# Recognizing a SnoaL-like protein with a helical minibinder

The surface in question, on a SnoaL-like domain-containing protein from Aspergillus, comprises the N-terminal tail, neighboring helices and a loop leading into a strand. Hydrophobic side chains lie there among charged ones, and a 72-residue minibinder covers them with two helices. Every structure here is computed, and every verdict on binding is drawn from those models, not from measurement.

Target sequence: MTLIRDHLAFLPASFFKAVDNRDVDAIVSHFAPHATFTVQTDHVTVTGVDEIRNMFSAFIQSSRTMRHEITNIVVDEVNRRVSTEQTYVGELMDGTQNDMRNCNFFDVDGDGKFTRVMVWMAGASPLKSPSGQDAA

Starting binder: KKKLTEEEKKEARARIRLLQELYQSLKKTLAEVKAEDPDGEDAEEQERRIKDIVEVMADMNREMKELRERLA

This is the structural model for those sequences.
């Protein structure tokens, strides 16, 4: 599939909308099967659509409110990469308030799916890695 | 048998919704690009952009058709 600037800019906006709508199937539909998602703030990477689904499901389940707004987009059309600056405002079920400015980088494959997403947060991450309890 | 699971059907429907939204966004962009009146090198860039947008829209239609057939 041919990718162009307008397509590439649409994908992060569509992704954040899916998160704010609590639509896990829509969230996962943005990712290639072996994609990675890294929370650079915590030095944590999850790999593959199953782990990405688990992470976003847990985030949605633990969040009372969620709202993202993109404030800036940079598109590298030649390399199929997009960076965003966005605000995140949300409340966790435990009462924790998040009001932060975050930065994401998105790598996109030829089918218009994310292969690598990285996020830097200006605060403590509300995202949790999948449990590693099978080792305990 | 090549039938989709319920989870796969939900993902396919979500993908179709995404492609429909993007298609409408690109249709608007295409109209805006076509309304420009550039000259020289900018006119060649406009033609390339129109061609690229049309190709992406065609690819989206093909993917949506394939997904709908799998859901049928």
């Amino acid at each position: 599939m041919t990718l162009i600037r307008d397509h590439l800019a649409f994908l992060p906006a569509s992704f954040f909308k899916a998160v704010d709508n609590r639509d896990v199937d829509a969230i996962v539909s943005h990712f290639a099967p072996h994609a990675t998602f890294t929370v650079q703030t915590d030095h944590v990477t999850v790999t593959g659509v199953d782990e990405i689904r688990n992470m976003f499901s847990a985030f949605i389940q633990s969040s009372r409110t969620m709202r993202h707004e993109i404030t800036n987009i940079v598109v590298d059309e030649v390399n199929r990469r997009v960076s965003t600056e966005q605000t995140y405002v949300g409340e966790l079920m435990d009462g924790t308030q998040n009001d932060m400015r975050n930065c994401n980088f998105f790598d996109v494959d030829g089918d218009g799916k994310f292969t690598r997403v990285m996020v830097w947060m200006a605060g403590a991450s509300p995202l949790k890695s999948p449990s590693g309890q099978d080792a305990a | 048998k090549k039938k989709l699971t319920e989870e796969e059907k939900k993902e396919a429907r979500a993908r179709i919704r995404l492609l429909q939204e993007l298609y409408q966004s690109l249709k608007k962009t295409l109209a805006e690009v076509k309304a420009e009146d550039p000259d020289g090198e900018d006119a060649e860039e406009q033609e390339r952009r129109i061609k690229d947008i049309v190709e992406v829209m065609a690819d989206m239609n093909r993917e949506m058709k394939e997904l709908r057939e799998r859901l049928a």

Each mutant is made from the current lead, the best design so far, and compared with it. All changes are in the binder.

## 1. p.Arg15Glu

Arg15, in the binder's first helix, hydrogen-bonds to the backbone of target Asp111. Its replacement by glutamate is disfavored by the calculation, and no reliable complex emerges. Glutamate cannot donate that bond, and it probably brings unwelcome negative charge toward an acidic loop.

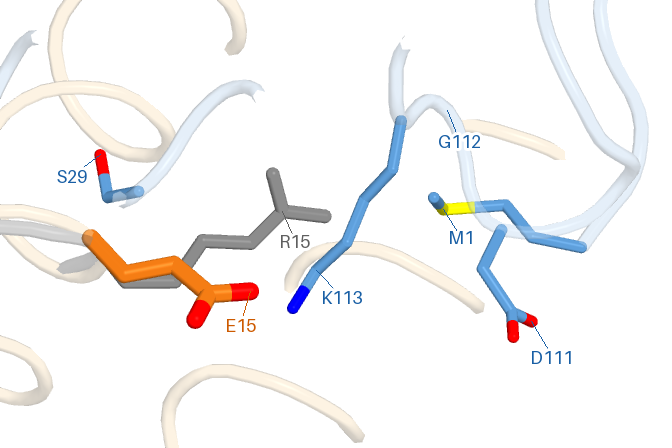
The p.Arg15Glu change, overlaid on the earlier pose near target Ser29, Asp111 and Lys113, with the old side chain gray, the new one orange and target residues blue. Throughout, dashed lines are the polar contacts of just the one model drawn; a bond that most other predictions lack is treated as absent in the text.

## 2. p.Leu26Gln

Leu26, further along the first helix, only grazes target Asp6. Glutamine here is predicted to be harmful, leaving the binder's placement uncertain. So faint a contact hardly explains this, though leucine may also support the binder's own fold.

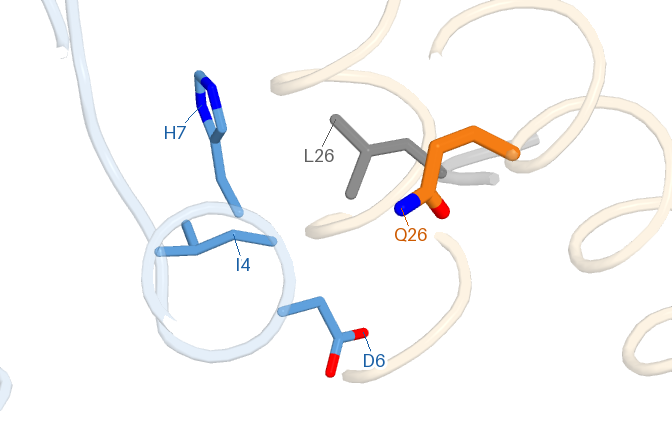
The p.Leu26Gln change beside target Ile4, Asp6 and His7.

## 3. p.Lys10Tyr

Lys10 of the first helix rests against target Asp25. Tyrosine is expected to reduce affinity, and the model settles on no dependable pose. A flexible, positive side chain plausibly suits this acidic spot better than a neutral ring.

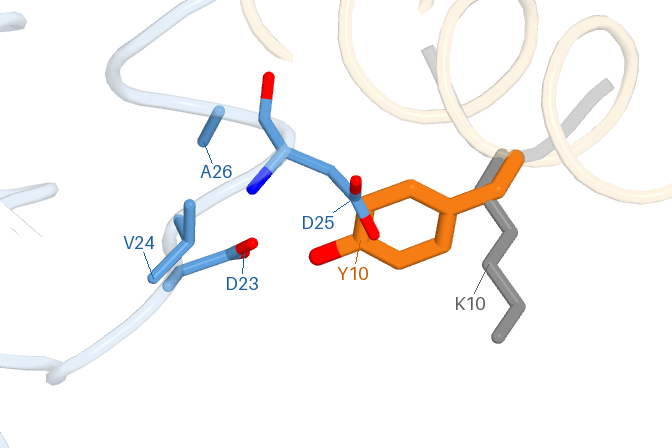
The p.Lys10Tyr change, overlaid on the earlier pose near target Asp23 and Asp25.

## 4. p.Glu21Tyr

Glu21, midway along the first helix, lightly brushes target Phe10 and Lys17. The calculation disfavors tyrosine, for which it finds no convincing arrangement. An acid near the target's lysine may be worth more than a ring near its phenylalanine.

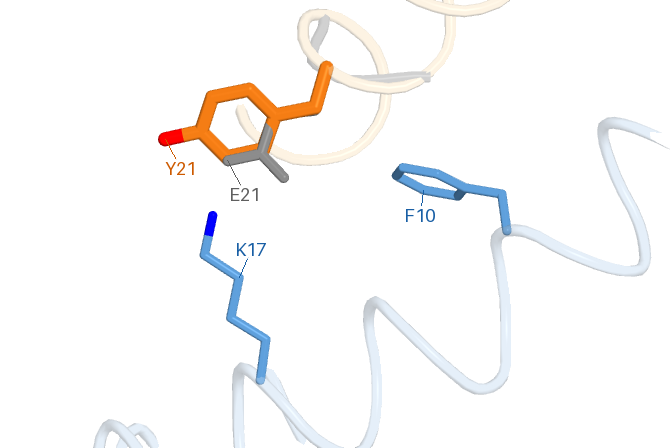
The p.Glu21Tyr change, overlaid on the earlier pose near target Phe10 and Lys17.

## 5. p.Arg15Ser

Serine now replaces the arginine that bonds to the backbone of target Asp111. The change is predicted to be harmful, with no trustworthy pose. Since serine is neutral, repulsion alone cannot account for both results at this position; arginine's long reach as a donor probably matters.

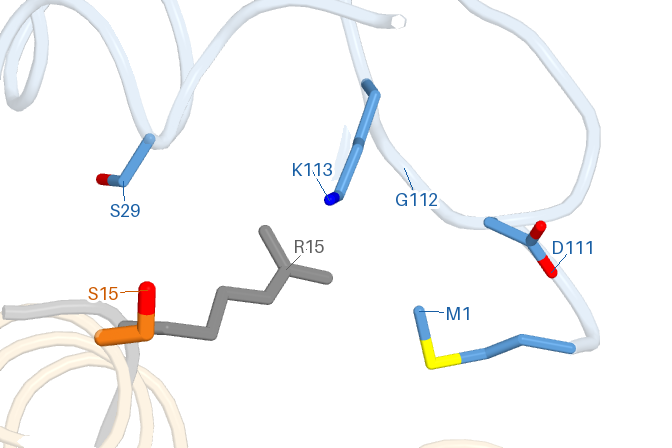
The p.Arg15Ser change, overlaid on the earlier pose near target Ser29 and Asp111.

## 6. p.Glu21Ile

Isoleucine takes the place of Glu21, at the margin of target Phe10 and Lys17. Reduced affinity is expected, and the docking is again unresolved. Like tyrosine, isoleucine removes the negative charge, and its branched side chain is also less suited to a helix.

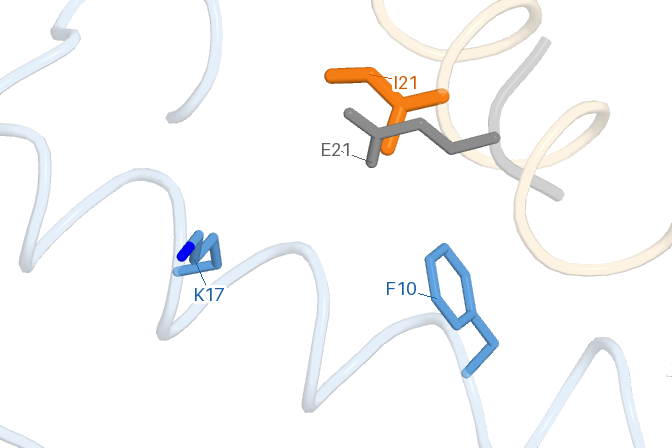
The p.Glu21Ile change beside target Phe10 and Lys17.

## 7. p.Glu63Gln

Glu63, in the second helix, has no lasting contact with the target. Its amide counterpart is strongly favored by the calculation and becomes the current lead. Gln63 hydrogen-bonds to the backbone of target Asp111, while binder Arg15 gains backbone bonds to target Ser29 and Gly112 and lies against Ser29. The likely advantage is a donor of the same size that an acidic loop does not repel.

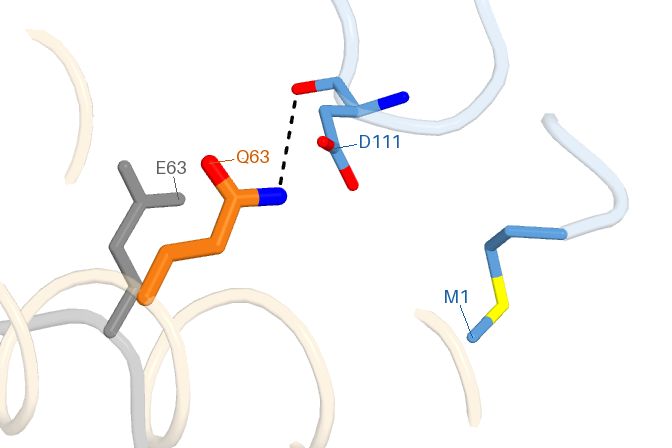
The p.Glu63Gln change beside target Met1 and Asp111.

## 8. p.Glu7Asp and p.Glu11Lys

Early in the first helix, Glu7 leans on target Arg53 and forms a salt bridge with it, while Glu11 touches target Val28 and Ser29. Shortening one and reversing the other's charge is predicted to be very harmful. No credible pose remains. The pair may spoil the charge match around the target's arginine, but their separate effects are unknown.

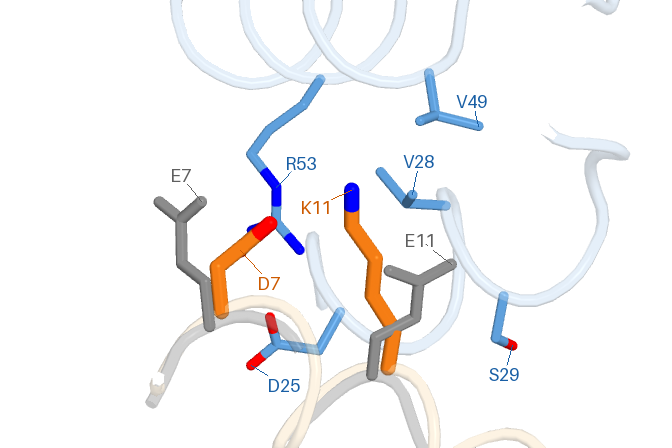
The p.Glu7Asp and p.Glu11Lys changes, overlaid on the earlier pose near target Val28, Ser29 and Arg53.

## 9. p.Val56Asn

Val56, in the second helix, sits against target Ile4 and His7. Asparagine is expected to enhance affinity, and this mutant, which retains Gln63, takes over as the current lead. Asn56 touches target Met1 and Ile4 and hydrogen-bonds to His7 and the backbone of Thr2 and Ile4. Binder Leu26 and Ile53 also gain contact with target Ile4, and Leu26 with Asp6. An amide can both donate and accept, so it probably satisfies exposed backbone in the tail as valine cannot.

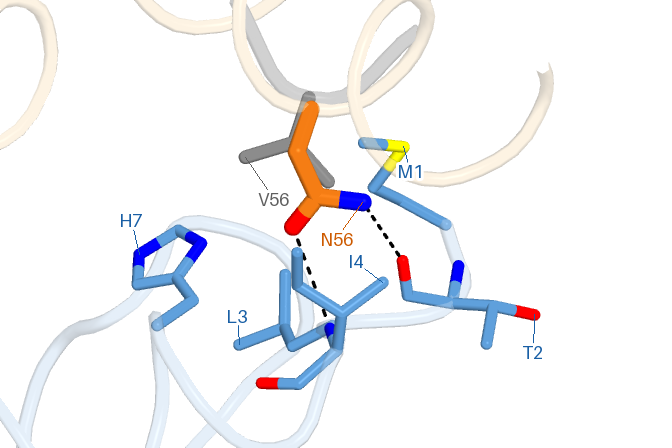
The p.Val56Asn change beside target Thr2, Ile4 and His7.

## 10. p.Glu11Asp

In the current lead, Glu11 touches target Val28 and forms a salt bridge with target Arg53. Aspartate keeps the charge, yet the calculation strongly disfavors it. Asp11 pairs with target Lys113 instead, and binder Ala14 and Leu26 lose touch with target Ala26 and Ile4, respectively. Length, as well as charge, appears to matter here.

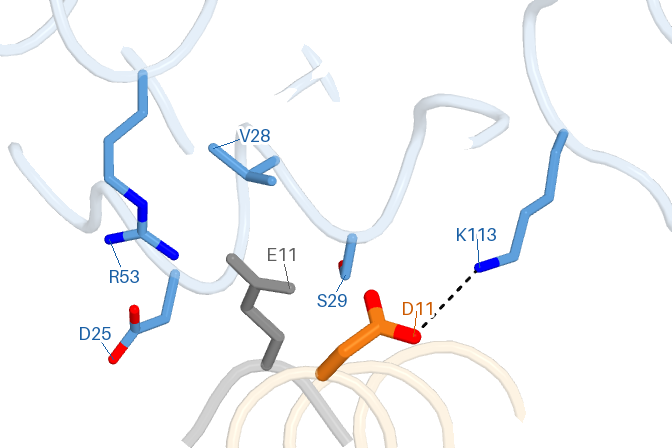
The p.Glu11Asp change among target Val28, Arg53 and Lys113.

## 11. p.Glu11His and p.Ala14Ser

Glu11 contacts target Val28 and Arg53; Ala14, a turn away, nestles against target Asp25 and Ala26. Together, histidine and serine are expected to reduce affinity sharply. His11 keeps only Val28 and Ser14 only Asp25, while binder Glu7 and Arg15 lose packing against target Arg53 and Ser29, respectively. The missing salt bridge is a plausible cause, although serine may contribute.

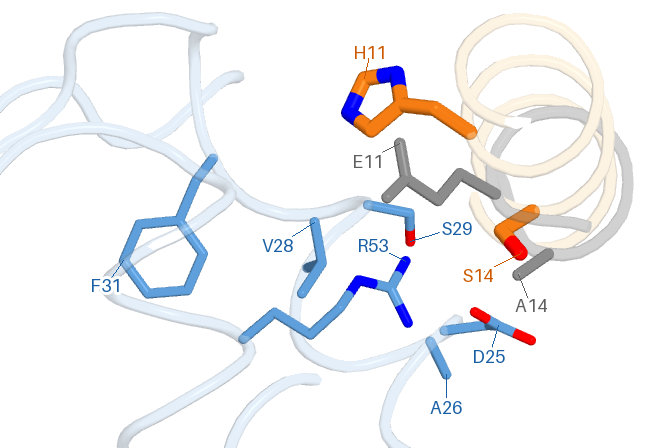
The p.Glu11His and p.Ala14Ser changes near target Asp25, Ala26, Val28 and Arg53.

## 12. p.Asp52Glu

Asp52, in the second helix, lies against target Ile4. Lengthening it is predicted to be very harmful. Glu52 still touches Ile4, but binder Leu26 parts from target Ile4 and Asp6, and binder Asn56 from target Met1. The extra methylene may disturb the seating of the tail.

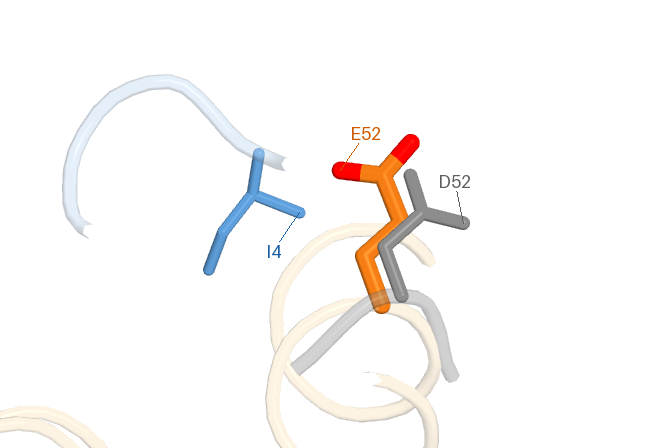
The p.Asp52Glu change beside target Ile4.

## 13. p.Glu11Leu and p.Leu22Ala

This mutant alters both Glu11, the partner of target Val28 and Arg53, and Leu22, which covers target His7 and Phe10. It is heavily disfavored by the calculation. The binder adopts a different pose, with Leu11 against target Ile4 and His7 and Ala22 making no persistent contact. Losing either the salt bridge or the hydrophobic cover could have prompted the move.

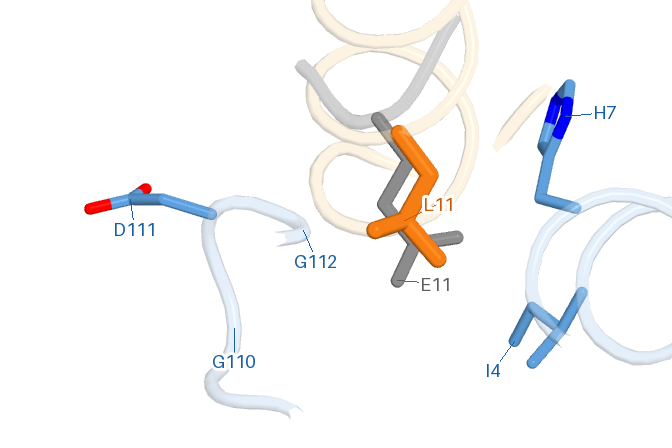
The p.Glu11Leu change near target Ile4 and His7, with the old binder overlaid on the new pose.

## 14. p.Glu21His

Histidine replaces Glu21, still only marginally in touch with target Phe10 and Lys17. A large drop in affinity is expected, and no well-defined complex results. Aromatic, aliphatic and polar substitutes all fare poorly, suggesting that the acid matters more than its faint contacts imply.

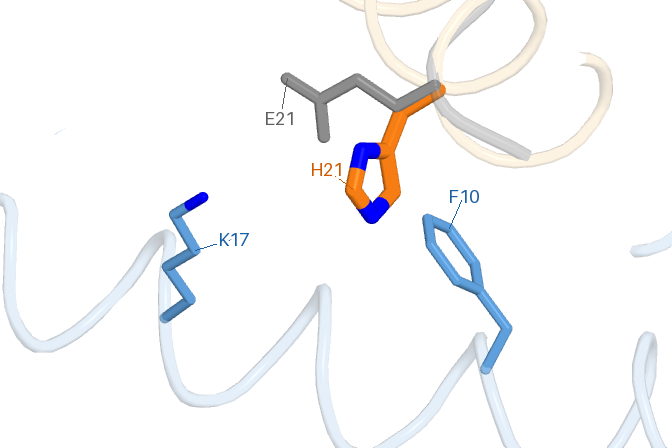
The p.Glu21His change, overlaid on the earlier pose near target Phe10 and Lys17.

## 15. p.Leu18Tyr and p.Asn56Phe

Leu18, in the first helix, meets target Phe10 and His30, while Asn56 hydrogen-bonds to the target's tail and His7. Aromatic rings at both positions are predicted to be very harmful, and the binder cannot be placed with confidence. Tyrosine may crowd its site and phenylalanine cannot make the amide's bonds, but neither is tested alone.

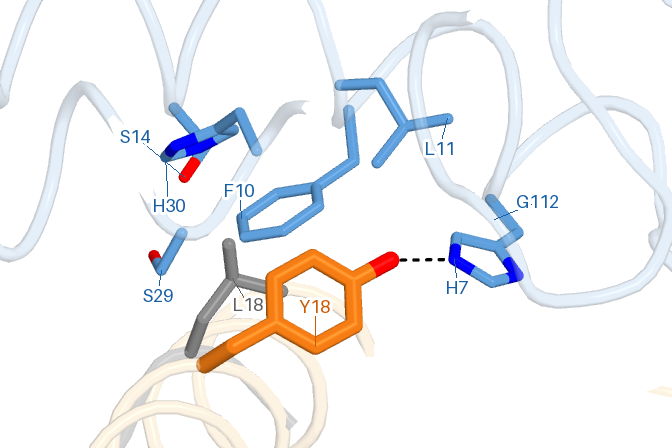
The p.Leu18Tyr change near target Phe10, Leu11 and His30.

## 16. p.Leu18Ile and p.Asn56Leu

The same residues, facing target Phe10 and His30 and the tail, now become isoleucine and leucine. The calculation disfavors the pair. Ile18 adds target Ala26 to its contacts, and Leu56 touches target Met1, Leu3, Ile4 and His7 without hydrogen bonding. Binder Glu21 gains packing against target Phe10, but binder Leu26 loses its contacts and Arg62 its salt bridge to target Asp111. Broader packing seems not to repay the lost polar bonds, though the changes cannot be separated.

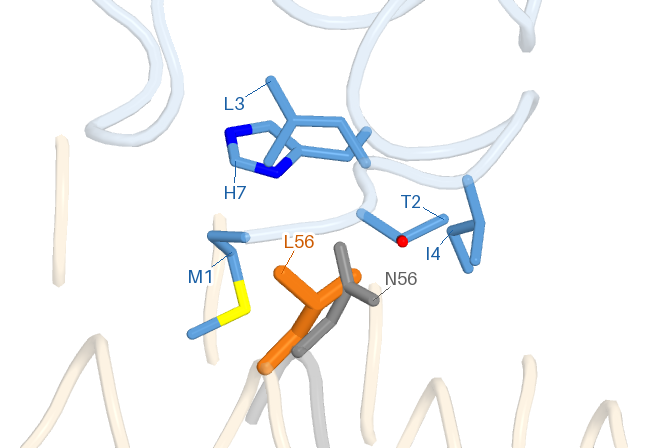
The p.Asn56Leu change beside target Met1, Leu3, Ile4 and His7.

## 17. p.Glu11Trp

Tryptophan alone replaces Glu11, the contact for target Val28 and Arg53. This is expected to reduce affinity. In an altered pose, Trp11 lies among target Ile4, His7, Arg80, Val108, Gly110 and Gly112. As with leucine, the hydrophobic side chain ends up on another patch, suggesting that glutamate helps set the binder's orientation.

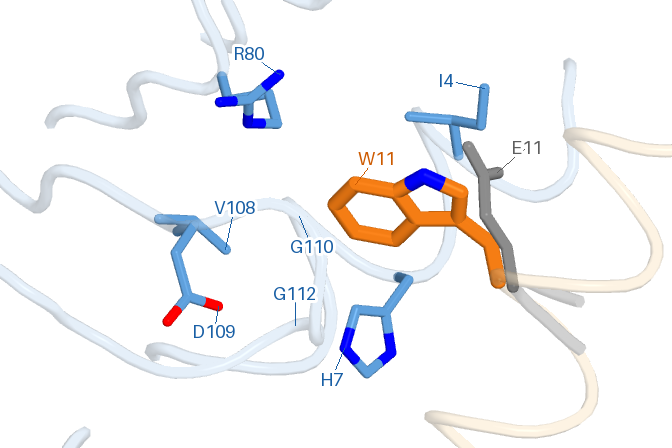
The p.Glu11Trp change near target Ile4, His7, Arg80 and Val108, with the old binder overlaid on the new pose.

## 18. p.Glu7Gln and p.Leu18Met

Glu7 forms a salt bridge with target Arg53 but also lies near the like charge of target Asp50; Leu18 touches target Phe10 and His30. Glutamine with methionine is predicted to be helpful, and the mutant becomes the current lead. Gln7 still rests on Arg53, shedding both bridge and repulsion, and Met18 contacts target Phe10 and Leu11. Binder Glu21 gains a salt bridge to target Lys17, although binder Glu11 nears the negative target Asp25 and Leu26 loses target Ile4. Relieved repulsion, methionine's flexible fit or both may be responsible.

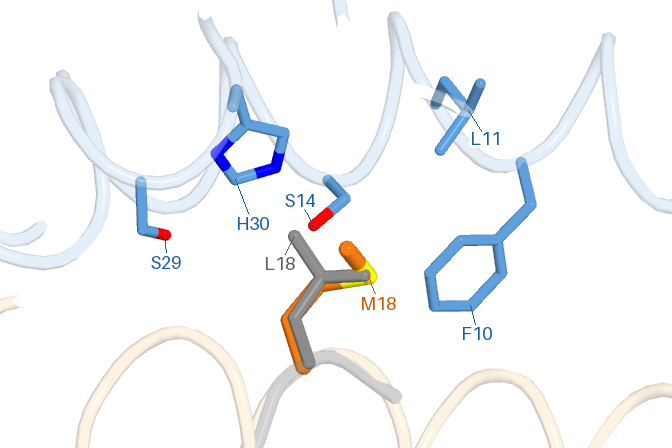
The p.Leu18Met change near target Phe10, Leu11 and His30.

## What the target asks of a binder

The best design overall carries p.Glu7Gln, p.Leu18Met, p.Val56Asn and p.Glu63Gln. It is strongly favored over the start by the calculation, with a confidently modelled interface.

Final binder: KKKLTEQEKKEARARIRMLQELYQSLKKTLAEVKAEDPDGEDAEEQERRIKDIVENMADMNRQMKELRERLA

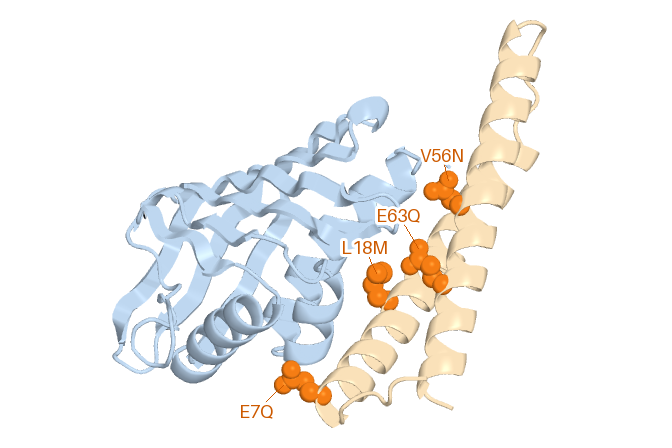
The whole final complex, with the target pale blue, the binder pale orange and side chains that differ from the start as orange spheres.

Along the binder's second helix, the predictions favor neutral amides facing exposed backbone: Asn56 for the target's tail and Gln63 for its Asp111 loop. The short Asp52 is preferred beside target Ile4.

Along the first helix, they favor Arg15 as a long donor, Lys10 beside target Asp25, and glutamates at 11 and 21 for target Arg53 and Lys17. Binder Met18 and Leu22 give nonpolar cover to target Phe10, and leucine is preferred to glutamine at 26. Gln7 and Met18 are supported only as a pair.

The predictions argue against acids at binder positions 15 and 63, hydrophobic replacements at 10, 11, 21 and 56, and treating aspartate and glutamate as interchangeable at 11 or 52.